# A nanobody against Transducin-like enhancer protein 1

The starting design is a nanobody (VHH) modelled against Transducin-like enhancer protein 1. Its CDR3 lies across the target's strands, with CDR1, CDR2 and framework residues alongside. All structures and binding effects here are computed predictions, not measurements.

Target sequence: MCQSEWMDFRSQYSSFVSLQTTPLWTGGLDNTVRSWDLREGRQLQQHDFTSQIFSLGYCPTGEWLAVGMESSNVEVLHVNKPDKYQLHLHESCVLSLKFAYCGKWFVSTGKDNLLNAWRTPYGASIFQSKESSSVLSCDISVDDKYIVTGSGDKKATVYEVIY

Starting nanobody: QVQLQESGGGLVQAGGSLRLSCAASGNISSVHLMGWYRQAPGKEREFVAGIIPTYTFYADSVKGRFTISRDNAKNTVYLQMNSLKPEDTAVYYCAALDFRYGQTYWGQGTQVTVSS

In silico complex, binder last:
């Protein structure tokens, strides 16, 4: 099973941008994703899931939130509309999510040793790589040219994005 | 249930400083954000400052003058208020947001009065 009790507090708030203009998005062990208006100190939205939330990614265009779950599912939901898409390429807990700065694609990583890259928002698969150990974290360079991962065997792997 | 107790309010002259404290108790394991709000007579309650483990944020009107901090061992949040102005006069409320259950808890408030 996944080690949910060891998950970094930051994975529940990976989409936080600003208190003044953008709602804070949170995911938790109660199987929900919520948004908050911190100016007024109140919850705005609640989305219920059937699995614990292990990772969130917020699209820089402001439209989409990617949700990574213990059940291996990734769900991409629109922040203001009922549109949502379920993605099923992982085989274990989805540990990290990151959108490209252009917003047109995103990556997910998991305890299944996989990195998956997906087109926003429908989740058409672009690329998959299997690493030697669980892929705990990922990030994308500001020019969208490189993906870096951190794995459980203490390796960092760099992928060059070729358009 | 979460209980919040503010302290440290009082009367101070303009240009002075105060430090507010907010001690949290009860079922606090799922409280992820602590913050301060204030309400002046005849006005709406407004956000002042907030803290999560990785970030602090401030209303524009207090940025540079107020500093929020947290002592996790004591479950206590502090608001250091410097360069106080008469416009800062208000009842200051501590708030705790429980991200797991979608609940906001409020303290009883502590009065801050800044005389000219």

Numbering is sequential along each chain, not by an antibody scheme. In CDR3, binder Leu97 rests on target Trp36, binder Phe99 on target Leu24, Thr26 and Trp36, and binder Arg100 on target Leu29 and Asp30. Binder Leu33, Tyr37, Phe47 and Phe57 together cover target Leu19, Leu38, Arg39 and Gly41.

Every substitution is in the binder. Each mutant is built on and compared with the current lead, initially this design.

## Mutant 1

Q: Is p.Tyr55Gln/p.Phe99Tyr predicted to make the association less stable?

A: No, predicted stability is about the same. In CDR2, Gln55 grazes target Phe16, where tyrosine had no steady contact. Tyr99 keeps target Trp36 and the backbone hydrogen bond to target Arg34, trading target Leu24 and Thr26 for Gly28. Binder Leu33 and Ile52 take up target Leu24, perhaps compensating. The lead stays.

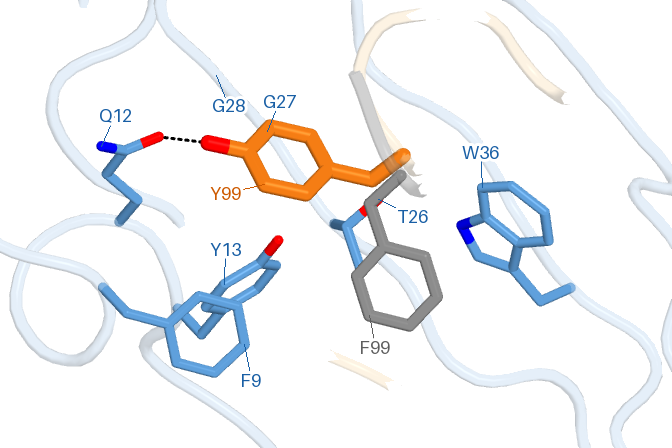
p.Phe99Tyr near target Thr26, Gly28 and Trp36, with the old side chain gray, the new one orange and target residues blue. Throughout, dashed lines are the polar contacts of just the one model drawn; the discussion ignores those that don't recur across predictions.

## Mutant 2

Q: Does p.Leu97Trp/p.Phe99Asp show enhanced predicted affinity?

A: No, it is greatly diminished. No reliable binding arrangement emerges. Both original residues lean on target Trp36, so crowding at 97 or a charge on this hydrophobic patch could be responsible.

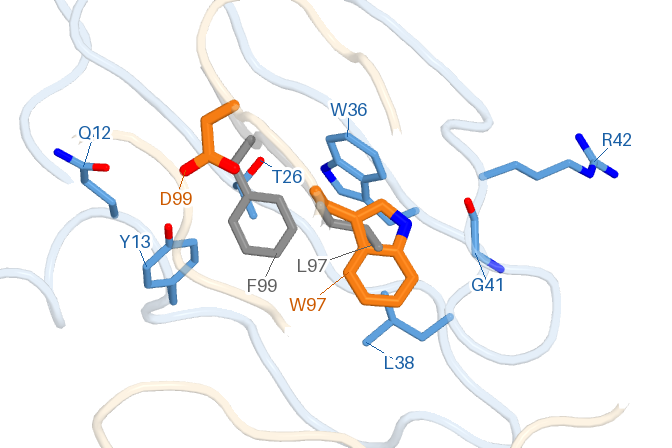
p.Leu97Trp/p.Phe99Asp laid onto the lead's pose, near target Thr26, Trp36 and Gly41.

## Mutant 3

Q: Can you tell whether p.Thr54Val/p.Arg100Asp damages the modelled interface?

A: It likely benefits predicted binding, and becomes the current lead. In CDR2, Val54 meets target Tyr13, where threonine had no stable partner. Asp100 keeps target Leu29 and the backbone bond to Arg34, trades target Asp30 for Gly28, and hydrogen-bonds to the Leu29 backbone. Binder His32 leaves target Phe9. The new hydrophobic contact or removing a positive charge near target Arg34 may help.

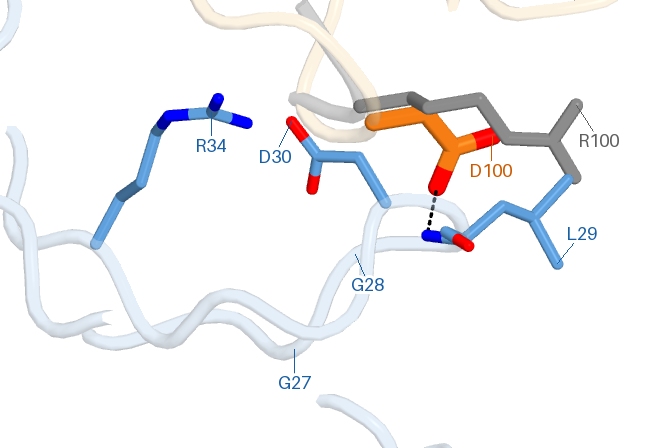
p.Arg100Asp near target Gly28, Leu29, Asp30 and Arg34.

## Mutant 4

Q: Is p.Pro53Arg/p.Phe57Leu predicted to be a poorer binder?

A: No, it is predicted to bind better, and takes the lead. In CDR2, Arg53 only brushes target Tyr13, as proline did. Leu57 sits against target Val17, whereas Phe57 had settled on target Phe16. Binder Val54 loses target Tyr13, and binder Asp100 loses target Gly28. These contacts do not explain the gain.

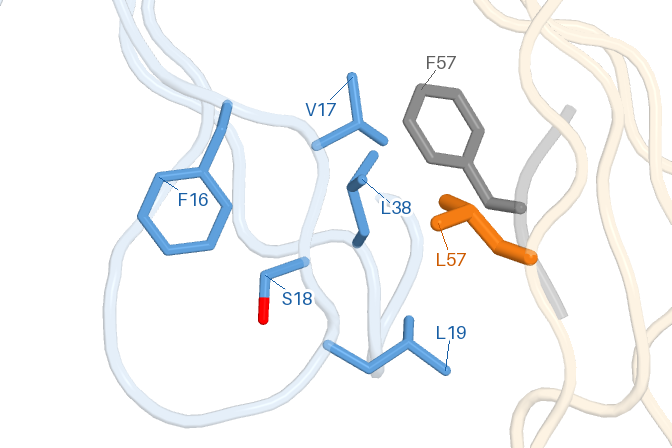
p.Phe57Leu near target Phe16, Val17 and Leu19.

## Mutant 5

Q: Is the predicted effect of p.Leu97Gln/p.Phe99Tyr beneficial, detrimental or neutral?

A: Strongly detrimental. The complex cannot be modelled with confidence. Tyr99 was tolerated in mutant 1, so suspicion falls on polar Gln97 replacing leucine against target Trp36, though the backgrounds differ.

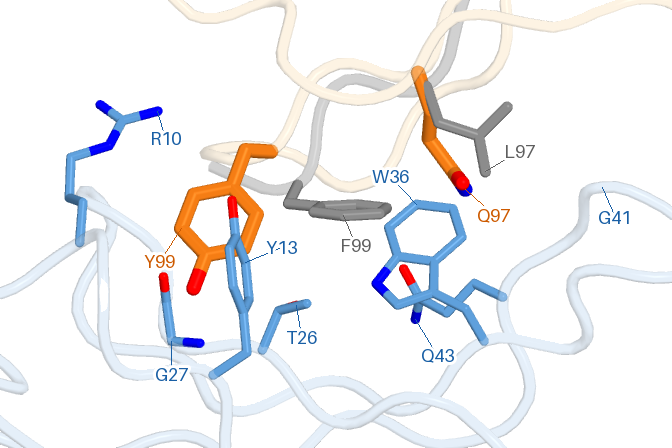
p.Leu97Gln/p.Phe99Tyr laid onto the lead's pose, near target Tyr13, Thr26 and Trp36.

## Mutant 6

Q: Is p.Arg53Asp/p.Phe99Leu expected to increase affinity?

A: No, a decrease is expected. Asp53 gives up arginine's light touch on target Tyr13. Leu99 keeps target Thr26 and Trp36 but loses target Tyr13, Leu24 and the backbone bond to Arg34. Leucine may cover too little of this surface.

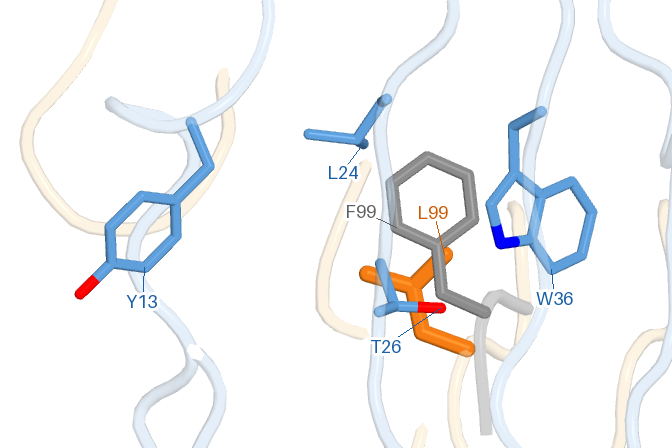
p.Phe99Leu near target Tyr13, Leu24, Thr26 and Trp36.

## Mutant 7

Q: Is p.Ser30Arg/p.Leu33Phe predicted to destabilize the association?

A: No, predicted stability rises, making this the current lead. In CDR1, Arg30 just reaches target Met7, where serine had no steady contact. Phe33 rests on target Leu38 as leucine did, perhaps filling the space more fully. Binder Leu97 gains target Gly41, although hydrogen bonds from binder Asp100 to target Arg34 and binder Thr104 to target Gly41 disappear.

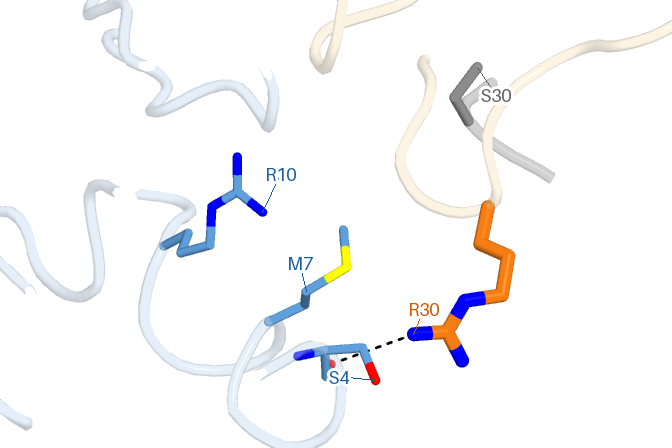
p.Ser30Arg near target Ser4, Met7 and Arg10.

## Mutant 8

Q: Does p.Leu97Ser/p.Gly102Gln show enhanced predicted affinity?

A: No, it falls sharply. The binder finds no dependable placement. Serine probably cannot replace leucine's cover over target Trp36 and Gly41. In CDR3, Gly102 skims target Arg34, Trp36 and Gln43, where glutamine may not fit.

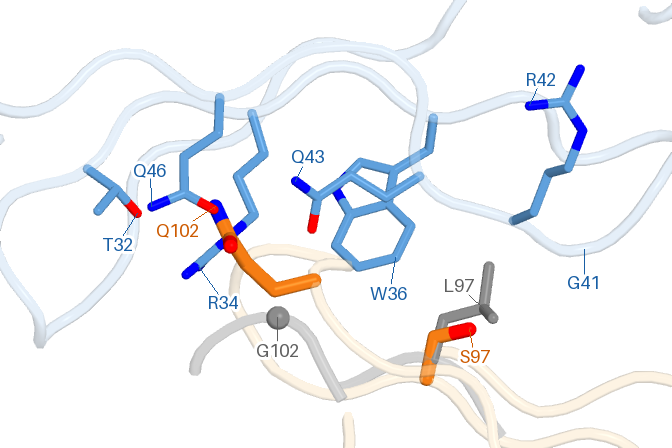
p.Leu97Ser/p.Gly102Gln laid onto the lead's pose, near target Arg34, Trp36, Gly41 and Gln43.

## Mutant 9

Q: Can you tell whether p.Arg30Gly/p.Phe33Leu damages the modelled interface?

A: Yes, predicted binding likely suffers. Gly30 loses the faint contact with target Met7, while Leu33 still meets target Leu38. Binder Arg53 leaves target Tyr13, and binder Thr104 regains its bond to target Gly41. This supports the pair from mutant 7 without showing which member matters.

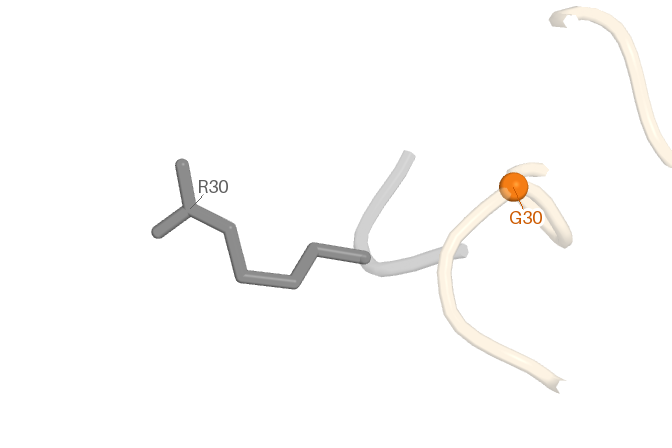
p.Arg30Gly, with the previous binder laid onto the new pose and no target residue near enough to draw.

## Mutant 10

Q: Is p.Leu57Glu/p.Phe99Met predicted to be a poorer binder?

A: Yes, poorer in the prediction. The partners are unchanged: target Leu19 for position 57, and target Leu24, Thr26 and Trp36 for 99. Chemistry may be the difference, since glutamate puts a charge beside a leucine and flexible methionine lacks a flat ring.

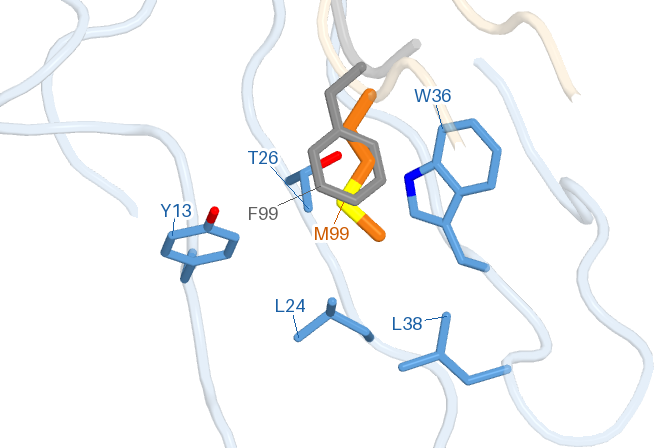
p.Phe99Met near target Leu24, Thr26 and Trp36.

## Mutant 11

Q: Which label fits the prediction for p.Phe99Leu/p.Tyr101Arg: beneficial, detrimental or neutral?

A: Detrimental, by a wide margin. Leu99 trades target Leu24 for Phe9. In CDR3, Tyr101 lay against target Leu29 and Asp30, whereas Arg101 only skirts target Asp30 and Arg34. Binder Asp100 also loses its packing and backbone bond with target Leu29. Hydrogen bonds to target Arg34 and Gly41 return, but apparently cannot offset the loosened grip on this loop.

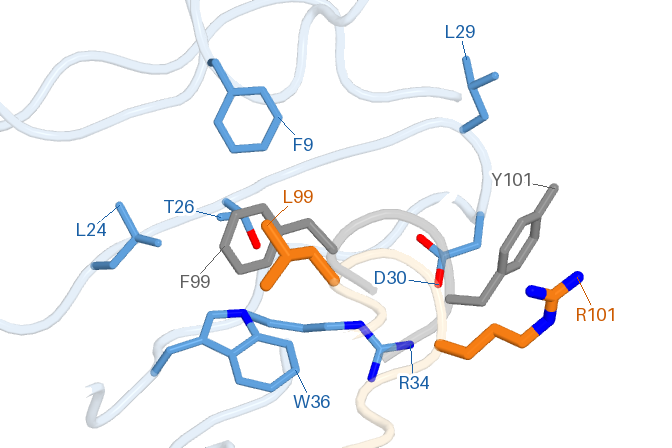
p.Phe99Leu/p.Tyr101Arg near target Leu24, Leu29, Asp30 and Trp36.

## Mutant 12

Q: Is p.Tyr101Met/p.Gly102Arg expected to increase affinity?

A: No, a large decrease is expected. No trustworthy pose results. Methionine removes the ring covering target Leu29 and Asp30, and arginine may bring unwelcome bulk and charge beside target Arg34.

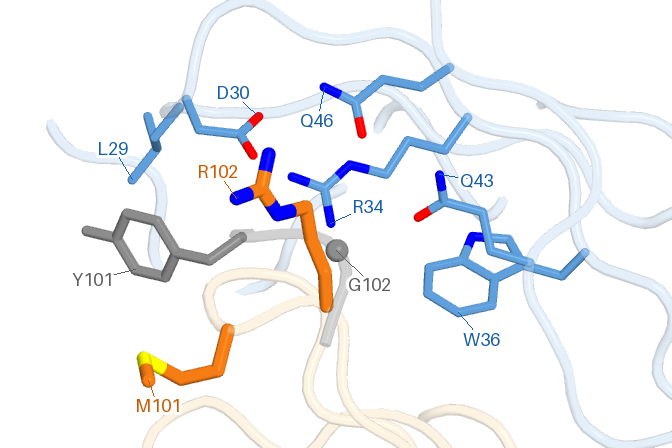
p.Tyr101Met/p.Gly102Arg near target Leu29, Asp30, Arg34 and Trp36.

## Mutant 13

Q: Is p.Arg30Tyr/p.Leu97Ser predicted to make the association less stable?

A: Yes, the predicted association is far less stable. Tyr30 lies against target Leu29 instead of grazing target Met7. Ser97 loses target Gly41 and scarcely reaches Trp36. As in mutant 8, lost hydrophobic cover is a plausible cause.

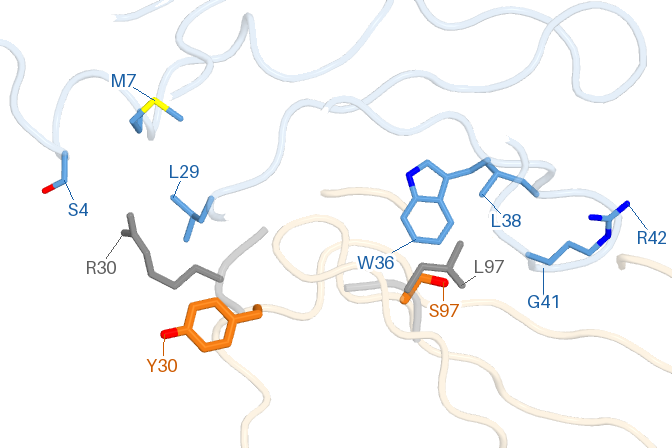
p.Arg30Tyr/p.Leu97Ser near target Met7, Leu29, Trp36 and Gly41.

## Mutant 14

Q: Does p.Leu97Phe/p.Phe99Asn show enhanced predicted affinity?

A: No, it is much diminished. Phe97 adds target Leu24 and Leu38 to leucine's contacts, but Asn99 exchanges phenylalanine's packing for hydrogen bonds to target Thr26 and Arg34. The binder shifts, its Phe47 leaves target Arg39, and its Asp100 leaves target Leu29 and approaches the like charge of target Asp30. A ring at 97 seemingly cannot replace one at 99.

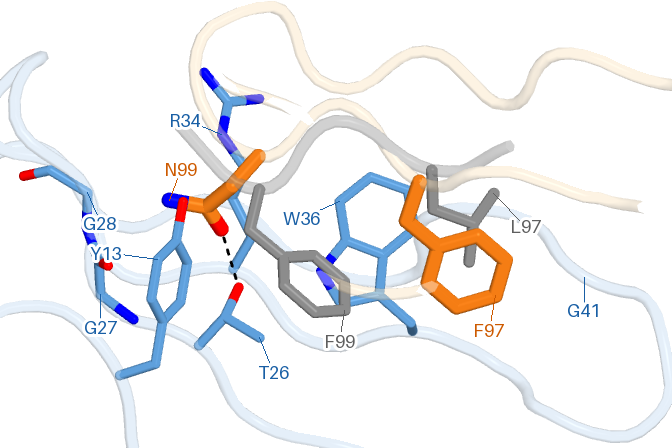
p.Leu97Phe/p.Phe99Asn near target Thr26, Arg34, Trp36 and Gly41.

## Mutant 15

Q: Can you tell whether p.Ile52Thr/p.Tyr55Arg damages the modelled interface?

A: Yes, predicted binding likely suffers. In the lead, both CDR2 residues press on target Tyr13, and neither replacement holds a steady contact. Binder Arg53 also loses that tyrosine, and binder Leu57 loses target Leu19. The more polar pair appears to loosen CDR2.

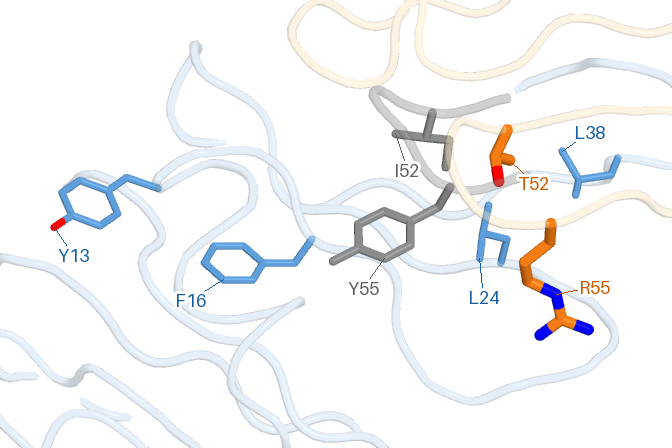
p.Ile52Thr/p.Tyr55Arg near target Tyr13, Phe16 and Leu24.

## Mutant 16

Q: Is p.Tyr55Ala/p.Phe99Ile predicted to be a poorer binder?

A: Yes, far poorer in the prediction. Ala55 no longer reaches target Tyr13. Ile99 keeps target Thr26 and Trp36 and gains a backbone bond to Arg34, but misses Leu24. Binder Asp100 loses its backbone bonds to target Leu29 and Asp30, and binder Tyr101 leaves target Leu29. Removing both rings may unsettle neighbouring contacts.

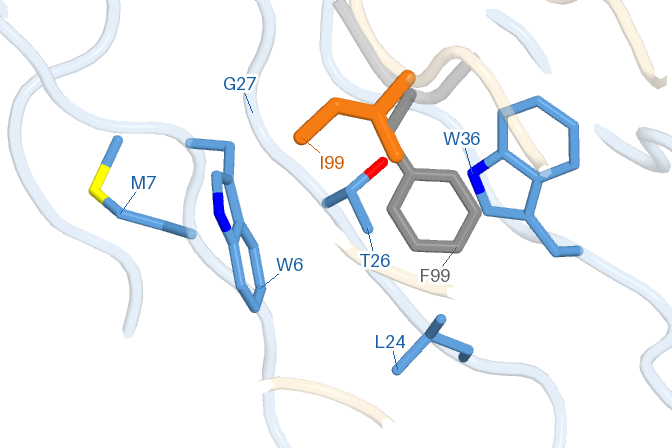
p.Phe99Ile near target Leu24, Thr26 and Trp36.

## The final design

The best design is mutant 7, carrying p.Ser30Arg/p.Leu33Phe/p.Pro53Arg/p.Thr54Val/p.Phe57Leu/p.Arg100Asp. It is predicted to bind far better than the start, with a confidently modelled interface. Its substitutions arrived in pairs, so none earns individual credit.

Final sequence: QVQLQESGGGLVQAGGSLRLSCAASGNISRVHFMGWYRQAPGKEREFVAGIIRVYTLYADSVKGRFTISRDNAKNTVYLQMNSLKPEDTAVYYCAALDFDYGQTYWGQGTQVTVSS

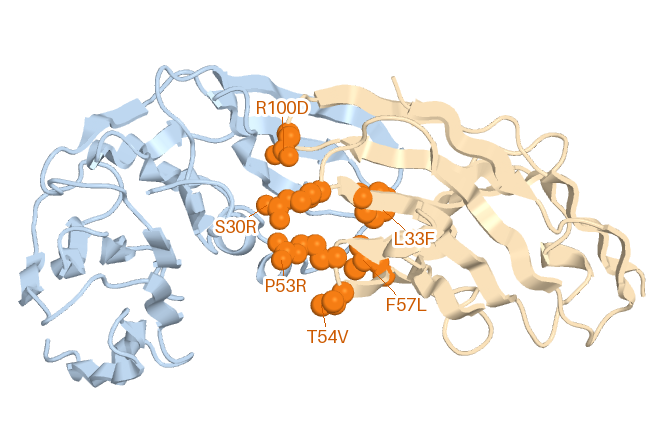
The final complex, with the target pale blue, the binder pale orange and side chains that differ from the start as orange spheres.

## What the predictions favor

The predictions favor hydrophobic cover over target Leu24, Thr26 and Trp36, supplied by binder Leu97 and an aromatic ring at 99, preferably phenylalanine. Binder Asp100 bonds backbone to backbone with target Leu29 and Asp30, and binder Tyr101 packs over them, followed by a compact Gly102.

Around this core, they favor binder Ile52, Arg53 and Tyr55 against target Tyr13, binder Leu57 on target Leu19, and binder Phe33 on target Leu38, paired with Arg30. Framework Tyr37, Phe47 and Trp106 complete the interface along target Leu38 to Gly41.

Avoid replacing binder Leu97, removing the rings at 99 or 101, enlarging Gly102, or trading away hydrophobic contacts at 52, 55 and 57. Mutants with these changes all fare worse in the predictions, though always with two substitutions at once. An extra hydrogen bond seems a poor exchange for packing here: the one from binder Thr104 to target Gly41 returns in mutants 9, 11, 15 and 16, all predicted to bind less well.